The target is a MarR family transcriptional regulator from Bacteroidota.

Target sequence: MNFEKNIGRYIGRLNYLGLKRMNELLTEAGANITADQFRLLTHLWKQDGIPQNQLALHLGRDRAGVTRMVDILENQHIITRIADTNDRRINLIYLTKTGKELETKAAECAQKYLNEMMEDFSEDEKIQFSSLLQRAVTSLKKQR

Starting antibody Fv, with heavy (HC) and light (LC) chains each numbered sequentially: VH: QVQLQESGPGLVKPSETLSLTCTVSGSSLLFYEWHWVRQPPGKGLEGLGVIDFIGIKRYNSALMSRVTISKDNSKSQVSLKMSSLTAADTAVYYCARKEVDSGMDVWGQGTTVTVSS VL: DIQMTQSPSSLSASLGDRVTISCSASQGNSHNLNWYQQKPDGTVKLLIYYASDLESGVPSRFSGSGSGTDYTLTISSLQPEDIATYYCQQYNYYRITFGGGTKLEIK

In silico complex, binder last:
Amino acid sequence: MNFEKNIGRYIGRLNYLGLKRMNELLTEAGANITADQFRLLTHLWKQDGIPQNQLALHLGRDRAGVTRMVDILENQHIITRIADTNDRRINLIYLTKTGKELETKAAECAQKYLNEMMEDFSEDEKIQFSSLLQRAVTSLKKQR
Amino acid sequence: QVQLQESGPGLVKPSETLSLTCTVSGSSLLFYEWHWVRQPPGKGLEGLGVIDFIGIKRYNSALMSRVTISKDNSKSQVSLKMSSLTAADTAVYYCARKEVDSGMDVWGQGTTVTVSS
Amino acid sequence: DIQMTQSPSSLSASLGDRVTISCSASQGNSHNLNWYQQKPDGTVKLLIYYASDLESGVPSRFSGSGSGTDYTLTISSLQPEDIATYYCQQYNYYRITFGGGTKLEIK
């Protein structure tokens, strides 16, 4: 067993370096969002009008942390909160026009980051890497 | 609400190249895999290939020398090209969206392609 | 390289019957096995993903089970709108492989 090359260390390091690089690319592009805020917005670009509590579940984050990110994004006019007509206690989160338009720029940053990460990979290695990651994630979901 | 619509020629000649376009409405191309699937007359479904968000592509091994899949995010379009057509390529061609944590949850209506002289 | 064997190839049953359709993979240990319904007009819908997870909007009379190489789709009480061809499908390494299909008709 080689503790210096533990796969868990590399997974943690890859996540840290990836977030750092995405922050740099988003800043360089003038997107005015963080990598964490980008992750939140990916759910809205997929499906607009998500209940705020459901958004917390998708992100695997506590409600207070999600509320702070939502507050920041709303102040930047990227999203808006609308009370659900059927249950006033529920806030639905919608993209503004600015938030919808941001997707292309943010996606270009994500593509650039991923291209840099896999620059020295062959096409077969990209497929293997992605497929093994998906299988590992699926295995962890199966323990539920 | 989400719709996928295949379009292209209904009739093509042998040895020519098939070009099909899948136009996506109500959904972004981001975060999904986009598959092409065909069904020859009276036969089952056959996967042709895929392209995902970051541009990873994979094709049916029997067809990989003839098939190319691409996407255009600005037009919300996914494209299929298949060269060196024969009568065996006559089929209904579908595009389908696959979510990472699910199956192919949205399908187009399909477009019929006939390869004949 | 994975082959999917689906049985029966066709099936006739009465309204209200419990129907089972089997799917076997040449290689397994991936629970990324899905079930689809193709109506006579050609429209295709996802029913079951990850072997047993019911897709949103699919009636609860549909269920899936199995692991490894052997999987089953069950319709607990057959309804008229269930006339269709059913396909299992495995996903592995960015490739999809379908079973041969099961055509379901009502007696």

Every gain, loss and tie described here, like every structure, is computed rather than measured.

The first mutant, HC I56E, scores far below the starting design, which remains the template. In CDR-H2, the isoleucine rests against target K126 and I127. The mutant cannot be placed reliably on the target, so its contacts are unknown. A carboxylate is probably a poor substitute for this hydrocarbon packing, even beside a lysine.

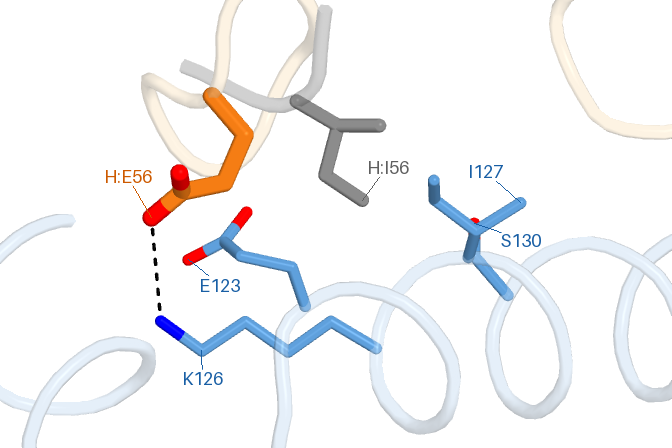
HC I56E near target K126 and I127, with the old side chain in gray, the new one in orange and target residues in blue. These views use one predicted model apiece and draw its polar contacts as dashes; the discussion ignores those that don't recur across predictions.

Pairing HC R58F with LC Y94W underperforms the template in silico. The CDR-H2 arginine lies against target I127, whereas phenylalanine finds no lasting partner. In CDR-L3, tryptophan covers target I127, S130 and S131 but lacks the tyrosine's hydrogen bond to S130. Either loss could outweigh the added packing, and neither replacement is kept.

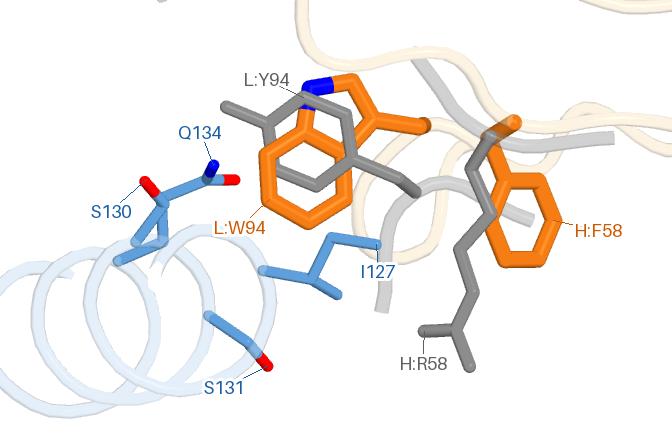
LC Y94W and HC R58F with target I127, S130, S131 and Q134.

LC N92D scores about level with the template and is not adopted. Neither the amide nor the acid at this CDR-L3 position engages the target steadily, which may explain the tie. A hydrogen bond appears between LC Y91 and target Q134 without evident benefit.

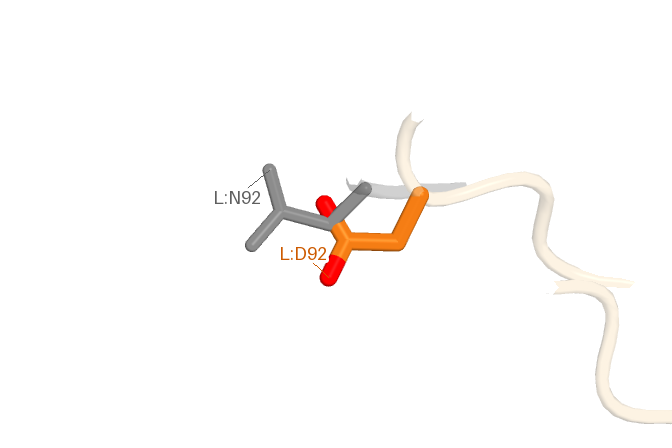
LC N92D, with no target residue near enough to be drawn.

With LC Y93V, computed performance is essentially unchanged, and the template stands. The CDR-L3 tyrosine spans target Q128 and S131, while the shorter valine reaches only S131. Changes elsewhere, including a salt bridge from LC D53 to target R144, may compensate for the missing ring.

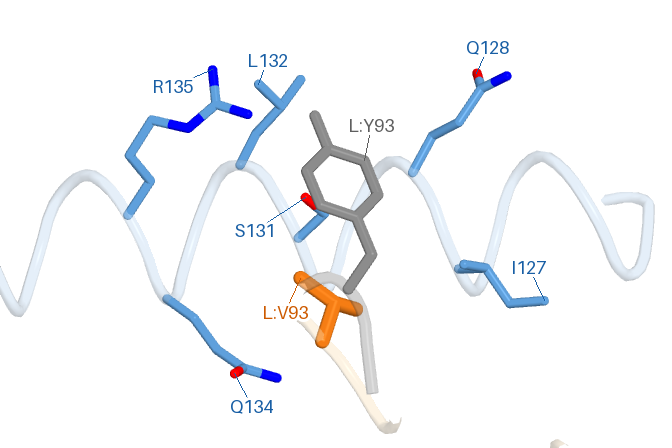
LC Y93V beside target Q128, S131 and L132.

The mutant combining HC R58D, HC D101N and LC Y91N scores far below the template and is discarded. Beforehand, HC R58 touches target I127, HC D101 in CDR-H3 pairs with target K141, and LC Y91 grazes target Q134. No dependable model of the new complex emerges. Neutralizing the partner of K141 is a plausible cost, but it cannot be separated from the other replacements.

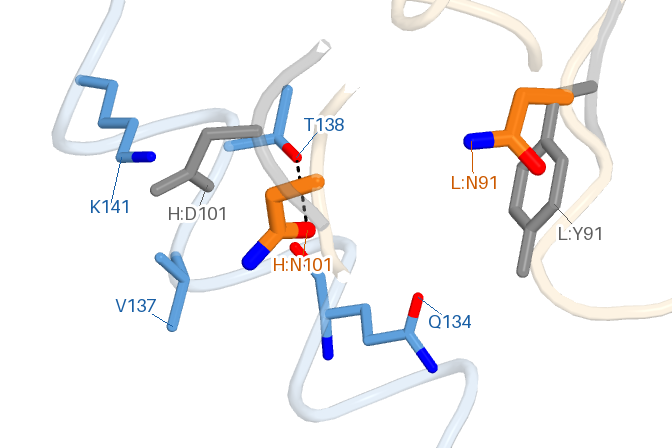
HC D101N and LC Y91N with target Q134, V137, T138 and K141.

Together, LC N32L and LC Y93F outperform the template in silico, and both are carried forward. In CDR-L1, leucine reaches target T138, where asparagine had no stable contact. Phenylalanine retains the tyrosine's contacts with target Q128 and S131 and adds L132. Both appear to improve nonpolar packing along this helix, though their shares are unknown. Hydrogen bonds also form from LC S52 to target K142 and from LC N92 to target R135.

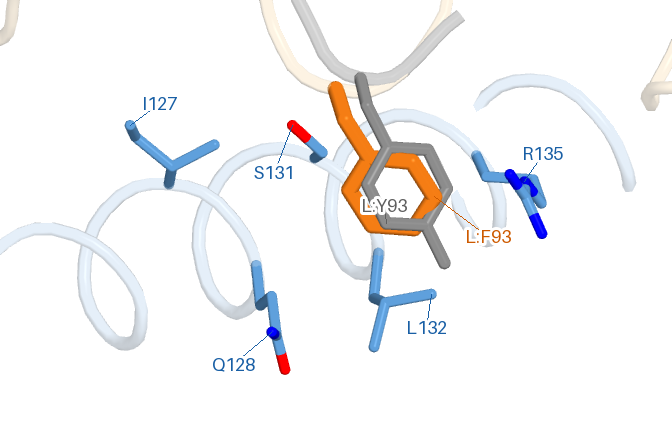
LC Y93F among target Q128, S131, L132 and R135.

A mutant bearing HC S28G, HC E99D and LC Y94A scores below the new template and is set aside. Glycine in CDR-H1 gives up the serine's hydrogen bond to target E103. Alanine only brushes target I127, where tyrosine lay against I127 and S130 and hydrogen-bonded to the latter. Its neighbours LC N92 and F93 lose contacts too. In CDR-H3, aspartate preserves the glutamate's salt bridge to target K46.

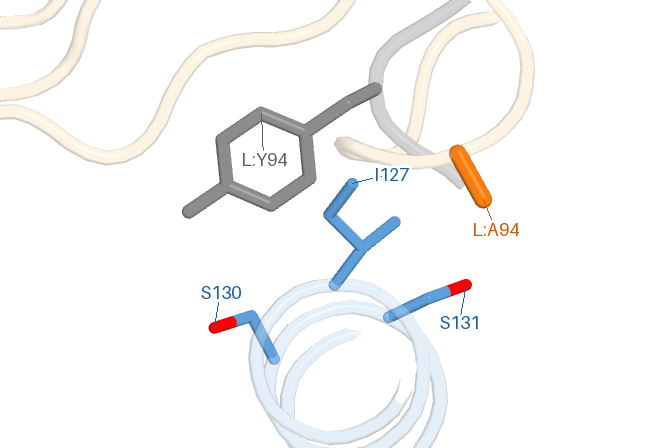
LC Y94A next to target I127, S130 and S131.

On its own, HC E99D scores above the template and joins it. Both acids lie against target K46 and form a salt bridge with it, so the local contacts do not explain the gain. The shorter side chain may let the heavy chain settle differently, as a new contact between HC F53 and target A110 suggests. The preceding decline therefore probably stems from HC S28G, LC Y94A or both.

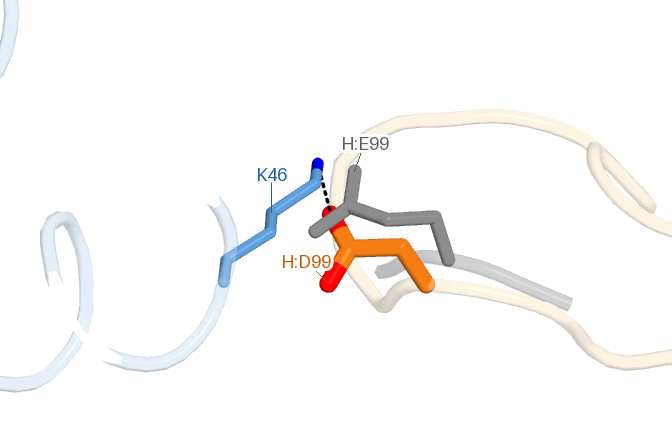
HC E99D and target K46.

Introducing HC F53L, LC L32S and LC F93W gives a mutant that underperforms by a wide margin in silico and is dropped. The CDR-H2 phenylalanine covers target A107, A110, Q111 and L114; leucine keeps only the L114 packing, with a backbone hydrogen bond to Q111. Serine lets go of target T138. Tryptophan leaves target Q128 and L132 for Q134 and R135. Nonpolar fit seems to suffer on both chains, and no single replacement can be blamed.

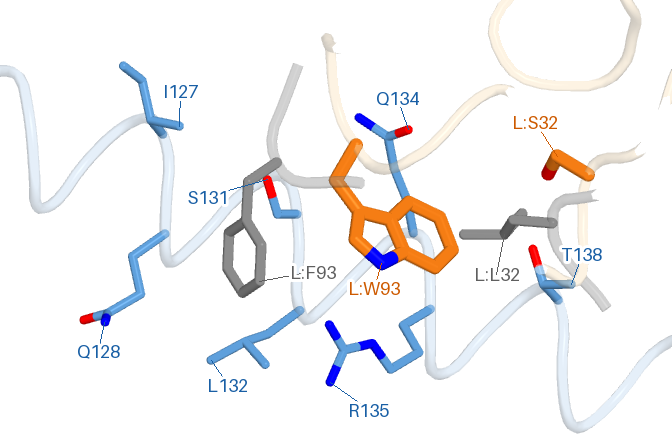
LC F93W and LC L32S with target Q128, S131, L132, R135 and T138.

HC D101W with LC L32D scores below the template, which is retained. Tryptophan trades the salt bridge to target K141 for contact with target V137, while aspartate loses the leucine's hold on target T138. The likely lesson is that charge and hydrocarbon must each be in the proper place: lysine suits an acid, and threonine's methyl group suits a nonpolar neighbour.

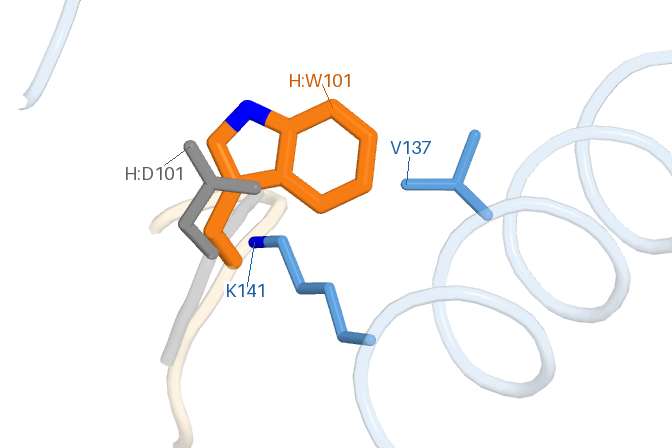
HC D101W near target V137 and K141.

The double methionine mutant, HC F53M and HC D99M, underperforms in silico and is not kept. HC M53 preserves much of the ring's packing but no longer reaches target A107. HC M99 still touches target K46 but cannot pair with its charge, and the salt bridge from HC D101 to target K141 also disappears. Lost ion pairs, reduced coverage of the helix or both may be responsible.

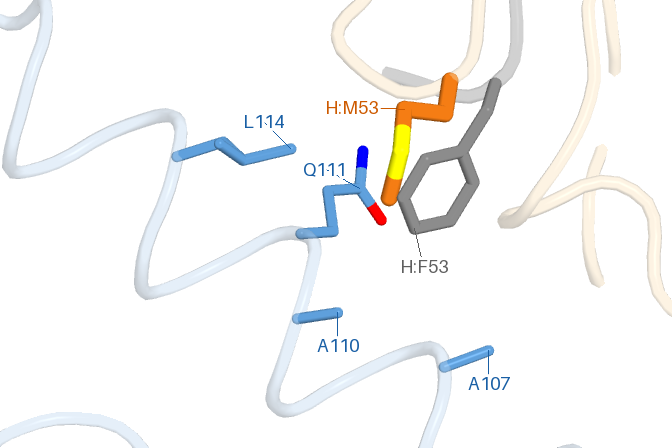
HC F53M against target A107, A110, Q111 and L114.

LC S52N scores on a par with the template, so serine stays. Both side chains hydrogen-bond from CDR-L2 to target K142, and one neutral polar group apparently serves as well as the other.

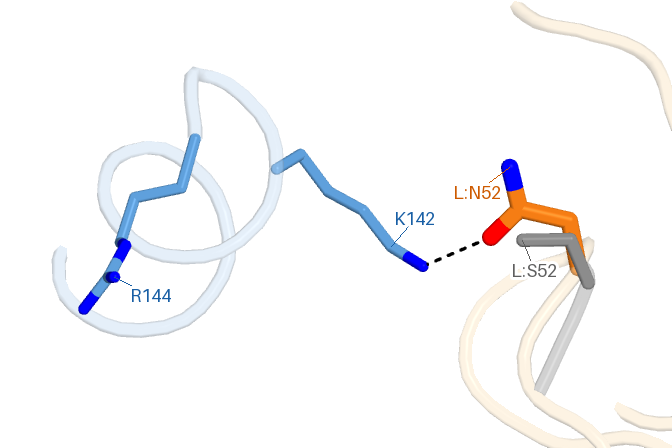
LC S52N with target K142 and R144.

When HC F31H, LC D53Q and LC N92I are combined, the mutant scores far below the template and goes no further. In CDR-H1, phenylalanine nestles among target F38, W45, E103 and A107; the more polar histidine gains a hydrogen bond to E103 but loses W45. Glutamine removes the CDR-L2 salt bridge to target K142, and isoleucine removes the hydrogen bond to target R135. Both aromatic and polar losses could contribute.

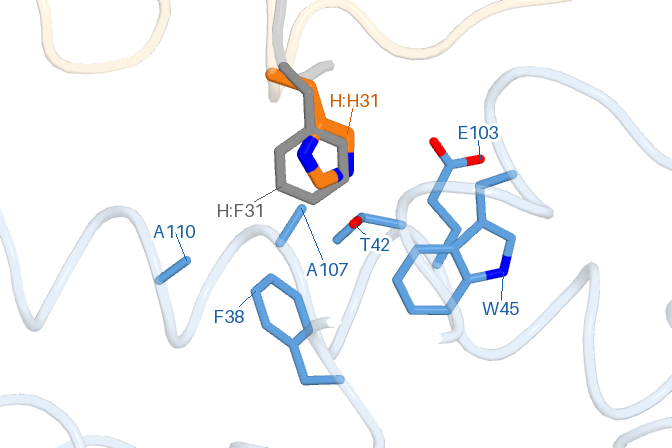
HC F31H among target F38, W45, E103 and A107.

HC R58A makes little difference in silico, leaving the template as it is. Alanine loses the arginine's contact with target I127, and the hydrogen bond from LC Y94 to target S130 also goes. Both thus seem dispensable, which weakens them as explanations for the earlier declines.

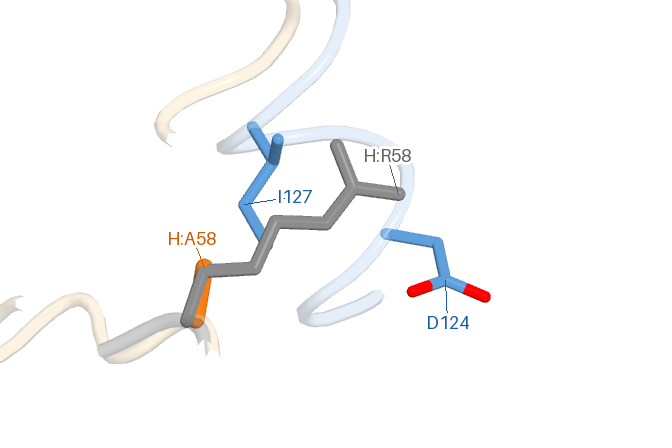
HC R58A near target D124 and I127.

The combination of HC L30Y, LC S52D and LC N92D scores above the template and replaces it. Tyrosine in CDR-H1 keeps the leucine's contacts with target E103 and A107 and extends to T104. LC D52 turns a hydrogen bond to target K142 into salt bridges with K142 and R144, and LC D92 likewise forms an ion pair with target R135. LC N92D was neutral earlier, when that position did not engage R135. Its value may depend on context, or the other replacements may supply the gain.

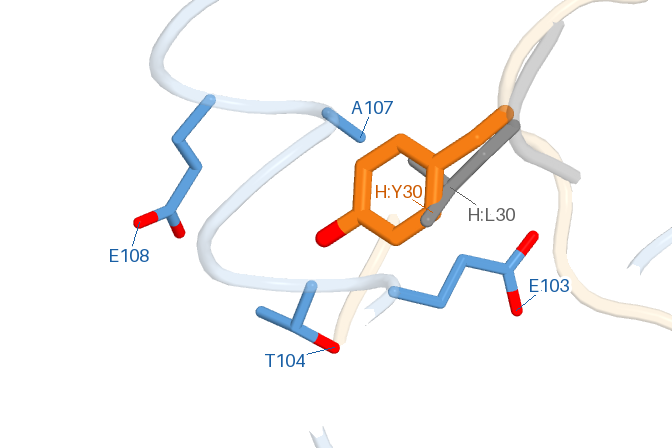
HC L30Y beside target E103, T104, A107 and E108.

This last mutant is the best overall and scores far above the starting design. It carries HC L30Y and E99D with LC N32L, S52D, N92D and Y93F, and its interface is modelled with confidence.

Final sequences: VH: QVQLQESGPGLVKPSETLSLTCTVSGSSLYFYEWHWVRQPPGKGLEGLGVIDFIGIKRYNSALMSRVTISKDNSKSQVSLKMSSLTAADTAVYYCARKDVDSGMDVWGQGTTVTVSS VL: DIQMTQSPSSLSASLGDRVTISCSASQGNSHLLNWYQQKPDGTVKLLIYYADDLESGVPSRFSGSGSGTDYTLTISSLQPEDIATYYCQQYDFYRITFGGGTKLEIK

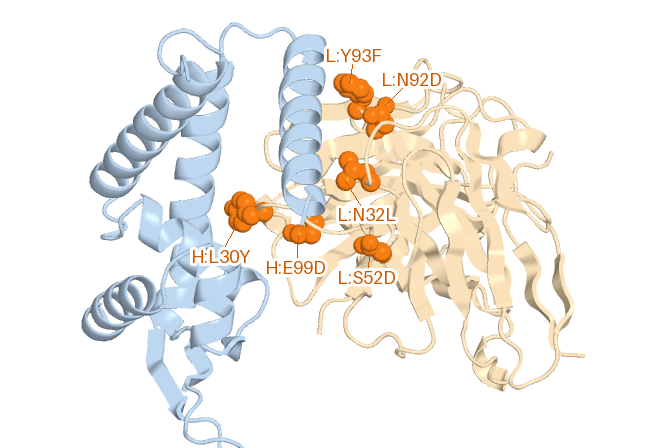
The final complex, with the target in pale blue, the binder in pale orange and side chains that differ from the start as orange spheres.

Against this target, the predictions favor nonpolar packing on the helices together with acids facing the basic residues. Aromatic rings suit HC 31, against target F38 and W45, and HC 30 and 53, along target E103 to L114. Aliphatic side chains suit HC 56, at target K126 and I127, and LC 32, at target T138. LC F93 and Y94 cover the stretch from target I127 to L132.

The favored acids are HC D99 for target K46, HC D101 for target K141, LC D52 and D53 for target K142, and LC D92 for target R135. At HC 99, aspartate is preferred to glutamate, while HC 58 can do without its long side chain.

The clearest thing to avoid is glutamate at HC 56. On the less direct evidence of combined replacements, the predictions also disfavor removing the paired acids, giving up the phenyl rings at HC 31 and 53, making LC 32 polar, truncating LC 94, and placing tryptophan at LC 93 or 94.